Q: A lysine on one of the target's loops meets both CDR1 and CDR2 of a nanobody. The target is a DUF3297 family protein from Herbaspirillum: MNDTAQRPSFPDRLSVDPRSPHYVAAVFEFDVGIKLNGKEFNNVGEYCISEGWIKIPAGRALDRKGNPMMTKLKGQVEPFYR

The starting nanobody, numbered sequentially along its chain, is: QVQLQESGGGLVQAGGSLRLSCAVSGITISDYIMYWYRQAPGKQRELVAIIISPDDTYYADSAKGRFTISRDNTKNTVYLQMDNLKPEDTAVYYCNAQRGRTQYWGQGTQVTVSS

Backbone model:
Amino acid sequence: MNDTAQRPSFPDRLSVDPRSPHYVAAVFEFDVGIKLNGKEFNNVGEYCISEGWIKIPAGRALDRKGNPMMTKLKGQVEPFYR
Amino acid sequence: QVQLQESGGGLVQAGGSLRLSCAVSGITISDYIMYWYRQAPGKQRELVAIIISPDDTYYADSAKGRFTISRDNTKNTVYLQMDNLKPEDTAVYYCNAQRGRTQYWGQGTQVTVSS
């Protein structure tokens, strides 16, 4: 059995929401950081490398369902393990 | 000690302009992501603008086309130019610096737009 799961490869798209189809539990066993255009953002909720975006909260505002309102920032996405 | 000090707020008539400044000491703003937030009475704090680098800016929908975030790395100062101001823009405006999990807040400056 290969020990290749020590730090899994980052998927093209990743969400922190366990209910999302883009949630990958194995990645979150490690301390994950996300850069956009070379600068690390706090509180990234989701990214997509191929489409070139991250989603972050738009302040403390909530939508009608009580979820954080999110905003999409476009750029070069680089996930990393600390 | 890190300090973010906002200035330039005040009372202005609708349609007018203000320029906010955020003078920063204790950190170098080019190493940080710089934000403007605002909080109106009875509302949650909301994002207004982000500057990652001179060519990398983002604006909330409420600010697009009217507000411009910029910075002067020589003066270690971030700006928010606010044009065509509306009564709905009345709020305390906060400067914020973030790098990863580290962040710093200013004390805020009041902007009041009269109709």

How should the results be read?

A: All structures and all effects on binding are computational predictions, not experimental measurements. Each mutant is compared with the parent, the best design up to that point.

Q: What does R101A do in CDR3?

A: It is expected to be a much weaker binder. The parent's Arg101 forms a salt bridge with target Asp31, despite lying near the like-charged target Arg82. Alanine cannot make that bridge, which may be why the mutant has no reliable pose.

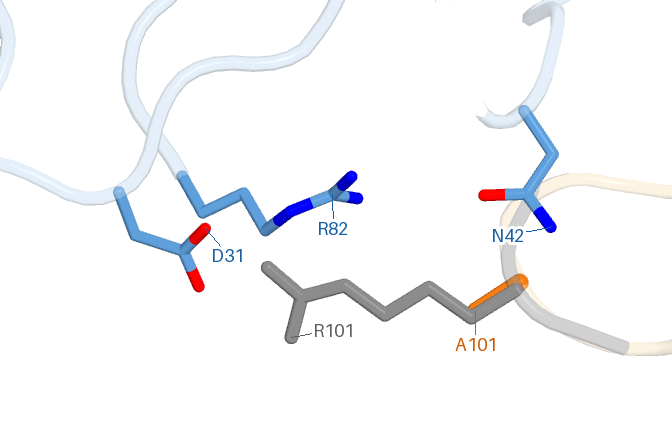
R101A overlaid on the parent's pose, with the old side chain gray, the new one orange, and target Asp31, Asn42 and Arg82 blue. Here and below, any dashes link polar atoms that lie close in one sampled model; a bond that most other predictions lack is treated as absent in the text.

Q: And D56Y, in CDR2?

A: A far weaker binder is expected. Binder Asp56 rests against target Asn37 and hydrogen-bonds to it. A bulky ring probably cannot reproduce that short polar contact, and the mutant's placement is uncertain.

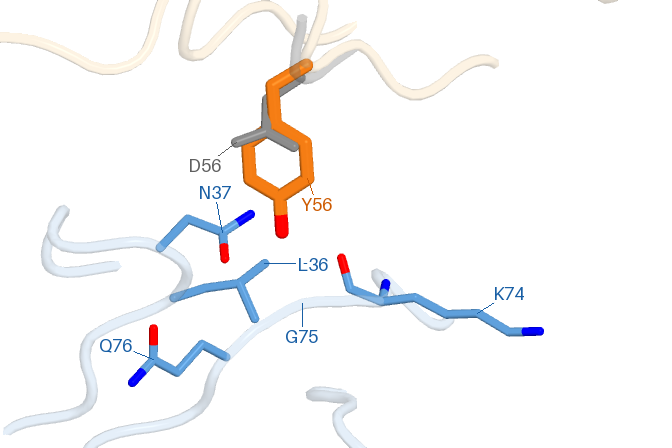
D56Y overlaid on the parent's pose, near target Leu36, Asn37 and Lys74.

Q: What about D56G/G100K?

A: This pair is also expected to bind much more weakly, with no dependable pose. Glycine at 56 removes the side chain that meets target Asn37. Binder Gly100 bonds backbone to backbone with target Glu40, an approach that lysine might hinder. Either replacement could be responsible.

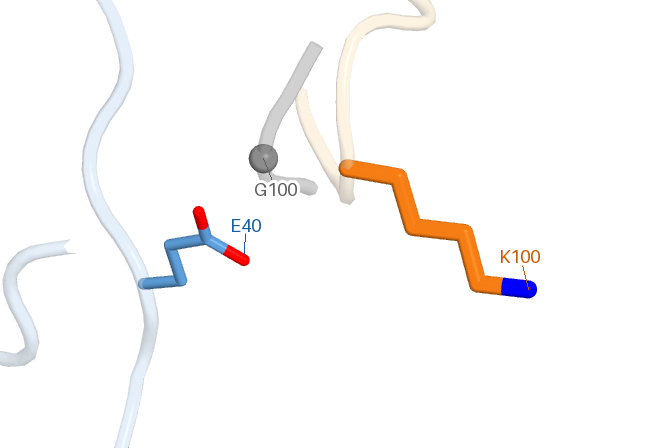
G100K overlaid on the parent's pose, beside target Glu40.

Q: How does I50M fare?

A: The prediction is a much weaker binder. Ile50, in CDR2, lies against Leu73 on a target strand. Methionine is also hydrophobic, yet no clear pose emerges, suggesting that isoleucine's compact, branched shape matters.

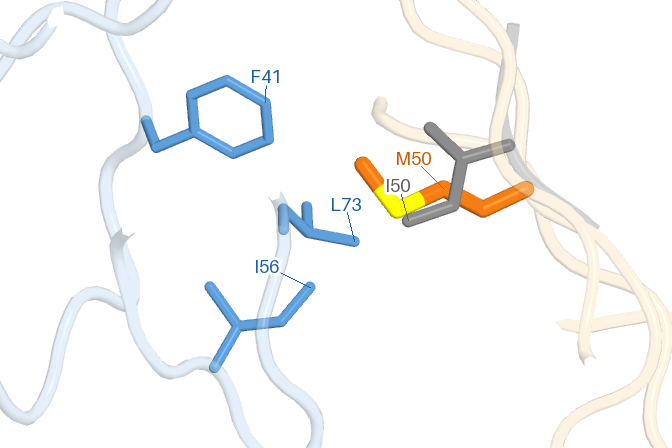
I50M with target Phe41, Ile56 and Leu73.

Q: What happens with G100N/R101Y?

A: Expect a far weaker binder, which cannot be placed with confidence. Tyrosine lacks the charge to pair with target Asp31, while asparagine may disturb the backbone bond to target Glu40. Their separate effects are unknown.

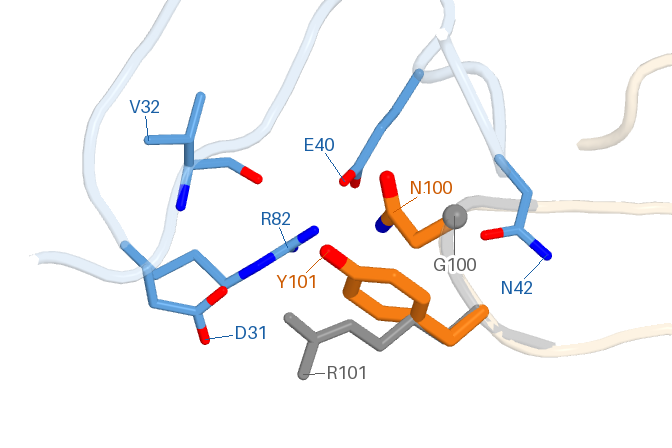
G100N/R101Y overlaid on the parent's pose, near target Asp31, Glu40 and Arg82.

Q: And Y35V, at the end of CDR1?

A: It is expected to be a considerably weaker binder, with its pose unresolved. Binder Tyr35 only grazes target Phe41, so direct contact hardly explains the loss. The ring may support neighboring binder residues in a way valine cannot.

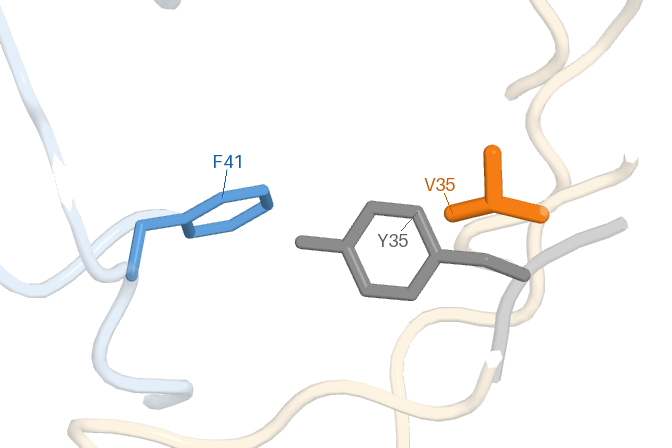
Y35V beside target Phe41.

Q: What of the combination Y32E/Y35V?

A: This too is predicted to be a much weaker binder, without a settled pose. Binder Tyr32 just brushes target Lys39. Glutamate could in principle attract that lysine, but it does not rescue Y35V, and its own effect stays hidden.

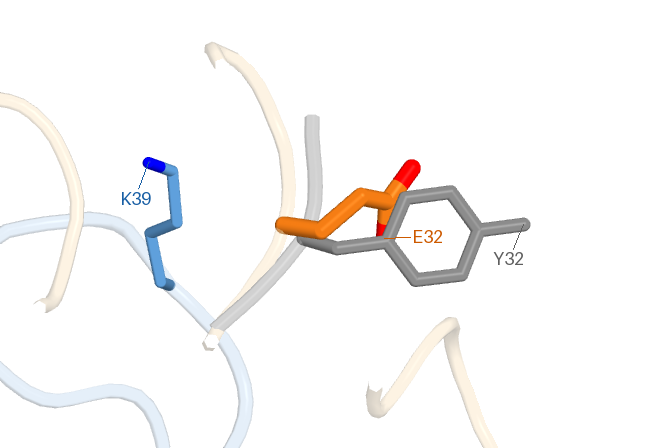
Y32E overlaid on the parent's pose, beside target Lys39.

Q: What does S30F do in CDR1?

A: A much weaker binder is the expectation. Binder Ser30 hydrogen-bonds to target Lys39 through its backbone, and the mutant has no trustworthy pose. Phenylalanine has the same backbone, so the contact alone gives no explanation. Perhaps the ring unsettles the loop.

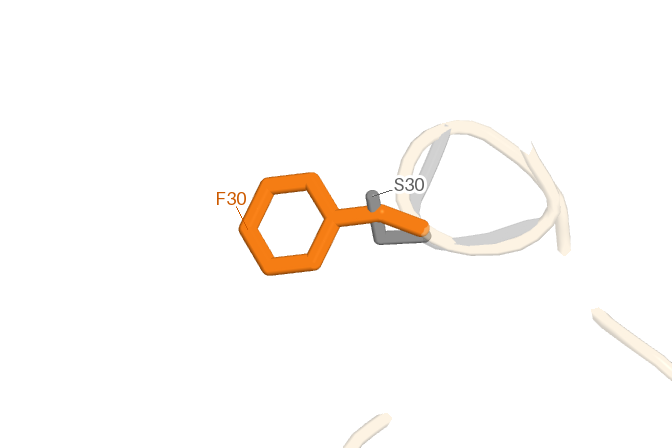
S30F overlaid on the parent's pose, with no target residue close enough to draw.

Q: How about I33Y?

A: The mutant is expected to bind far more weakly. Ile33, in CDR1, nestles against target Lys39 and Phe41. Tyrosine may be too large for that space, which would account for the uncertain placement.

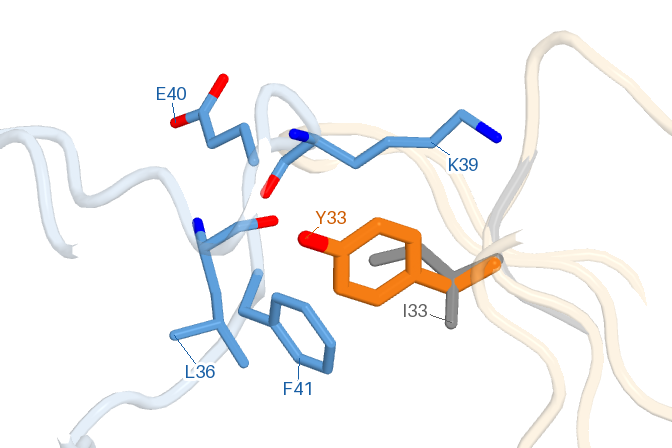
I33Y overlaid on the parent's pose, among target Leu36, Lys39, Glu40 and Phe41.

Q: And S30D?

A: It is expected to be a stronger binder and becomes the parent. Asp30 keeps serine's backbone hydrogen bond to target Lys39. No salt bridge appears, so the contacts do not explain the gain. Plausibly a small, negative side chain suits the lysine's surroundings better than neutral serine or bulky phenylalanine.

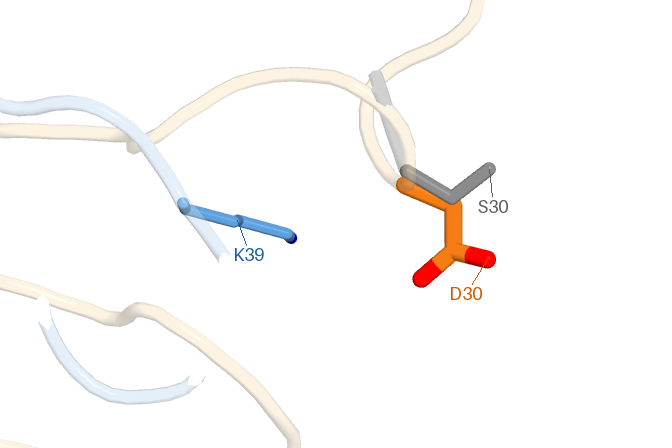
S30D beside target Lys39.

Q: What does I52L/T57I do in CDR2?

A: A stronger binder is expected, and both replacements carry forward. Like isoleucine, Leu52 lies against target Lys39 and Phe41 and bonds to Lys39 through its backbone. Position 57 makes no lasting target contact before or after. The difference appears in CDR3, where binder Gln98 now rests on target Asn42 and hydrogen-bonds to its backbone. This mutant alone cannot assign the credit.

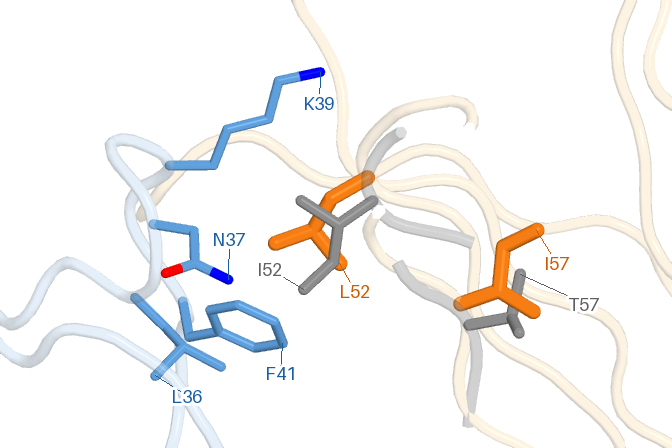
I52L/T57I with target Leu36, Asn37, Lys39 and Phe41.

Q: What if L52I restores the isoleucine?

A: That is expected to be a much weaker binder than the parent. Position 52 keeps its contacts with target Lys39 and Phe41, but binder Gln98 loses hold of target Asn42. Leucine therefore matters here, perhaps because its different branching seats the nanobody so that Gln98 can reach. Ile57 is not enough by itself, and whether it helps remains open.

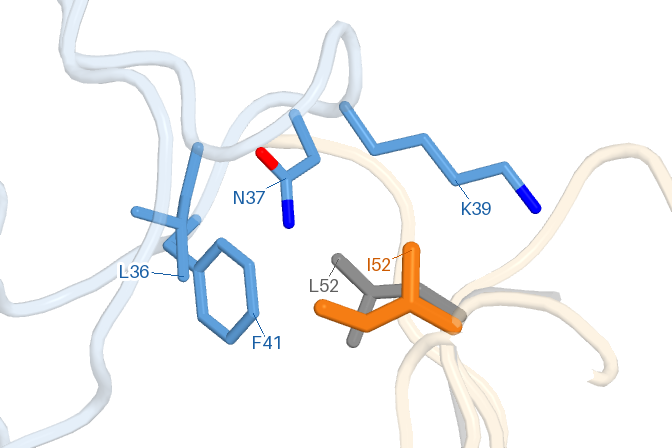
L52I with target Leu36, Asn37, Lys39 and Phe41.

Q: How does Y35D compare?

A: Predicted binding is far weaker, and the pose is undetermined. In this parent, Tyr35 lightly touches target Phe41 and Ile56. A charge probably suits those hydrophobic neighbors poorly, though valine's similar result points to the loss of the ring itself.

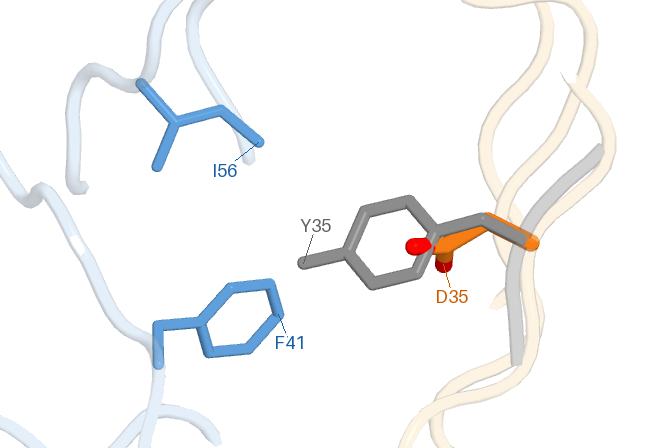
Y35D overlaid on the parent's pose, near target Phe41 and Ile56.

Q: And L52M/D56A?

A: The pair is expected to make a much weaker binder, with no convincing pose. Methionine changes the shape presented to target Lys39 and Phe41, and alanine cannot supply a side-chain hydrogen bond to target Asn37. Neither can be singled out.

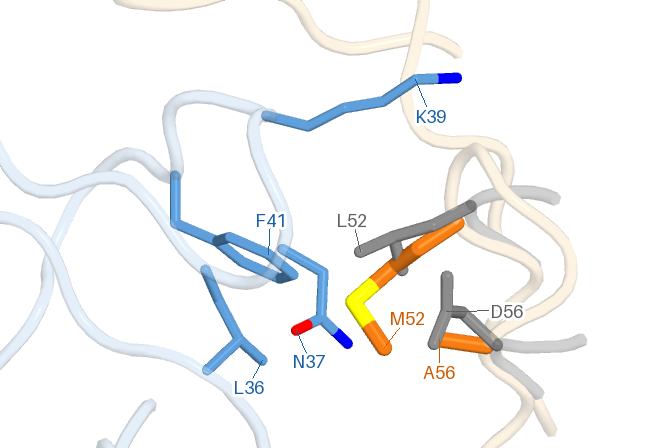
L52M/D56A overlaid on the parent's pose, with target Leu36, Asn37, Lys39 and Phe41.

Q: What about Y58W/R101T?

A: Again a far weaker binder is expected, and its placement is unclear. The parent's Tyr58, in CDR2, leans on target Leu73 and hydrogen-bonds to the backbone of target Lys74. Tryptophan is larger and lacks the hydroxyl. Threonine gives up Arg101's salt bridge to target Asp31 and its contact with target Arg82. Losing the arginine could suffice, judging by R101A.

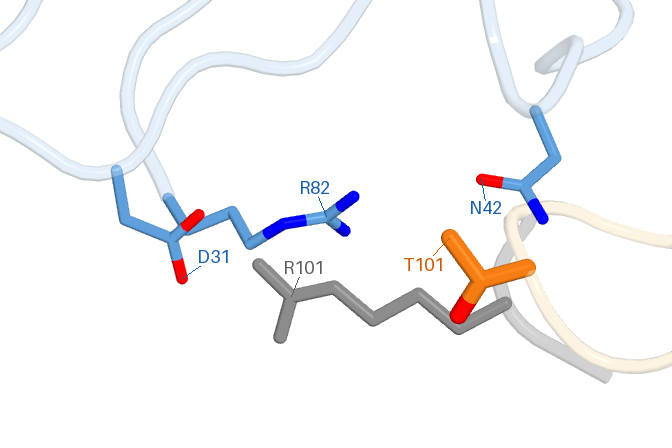
R101T overlaid on the parent's pose, near target Asp31, Asn42 and Arg82.

Q: And D31Y/Y35N, in CDR1?

A: This mutant is expected to be a much weaker binder, lacking a reliable pose. The binder's own Asp31 only skims target Lys39, and Tyr35 skims target Phe41 and Ile56, so the contacts explain little. The result fits the other losses of Tyr35, leaving the effect of D31Y unknown.

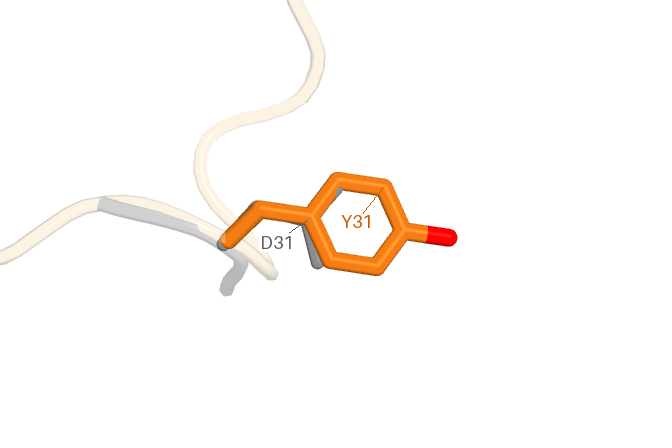
D31Y overlaid on the parent's pose, with no target residue close enough to draw.

Q: Which design comes out best overall?

A: S30D/I52L/T57I is expected to be a much stronger binder than the starting nanobody, with moderate confidence in its modelled interface. Its sequence is: QVQLQESGGGLVQAGGSLRLSCAVSGITIDDYIMYWYRQAPGKQRELVAIILSPDDIYYADSAKGRFTISRDNTKNTVYLQMDNLKPEDTAVYYCNAQRGRTQYWGQGTQVTVSS

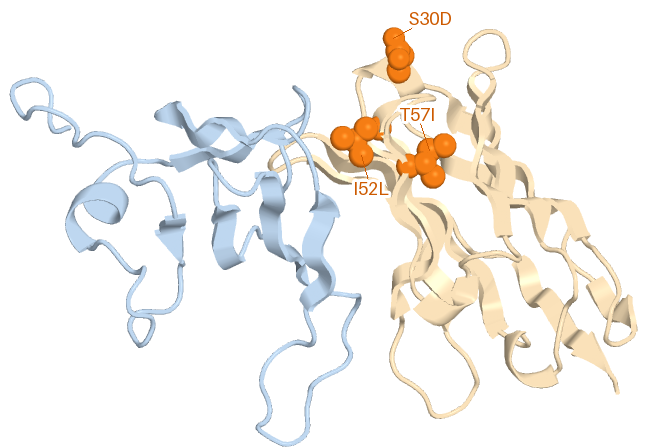
The final complex, with the target pale blue, the binder pale orange, and side chains that differ from the start as orange spheres.

Q: What does this target want from a binder?

A: The predictions favor branched hydrophobic side chains, with Ile33 and Leu52 against target Lys39 and Phe41, and Ile50 against target Leu73. They favor a small acidic residue at binder position 30, Asp56 for target Asn37, and positive Arg101 for target Asp31. Binder Tyr35 is worth keeping despite its slight contact.

In the final model, binder Tyr58 and Gln98 hydrogen-bond to the target's backbone at Lys74 and Asn42, and binder Gly100 pairs with that of target Glu40. Framework residues Tyr37, Gln44, Arg45 and Leu47 meet the target loop from Ala58 to Ala61. These roles rest on the structure, as none of these residues is changed alone.

The predictions argue against aromatic rings at binder positions 30, 33 and 56, smaller residues at 35, and losing the charge at 101. Even conservative replacements call for care, since methionine at 50 and isoleucine at 52 each sharply weaken predicted binding.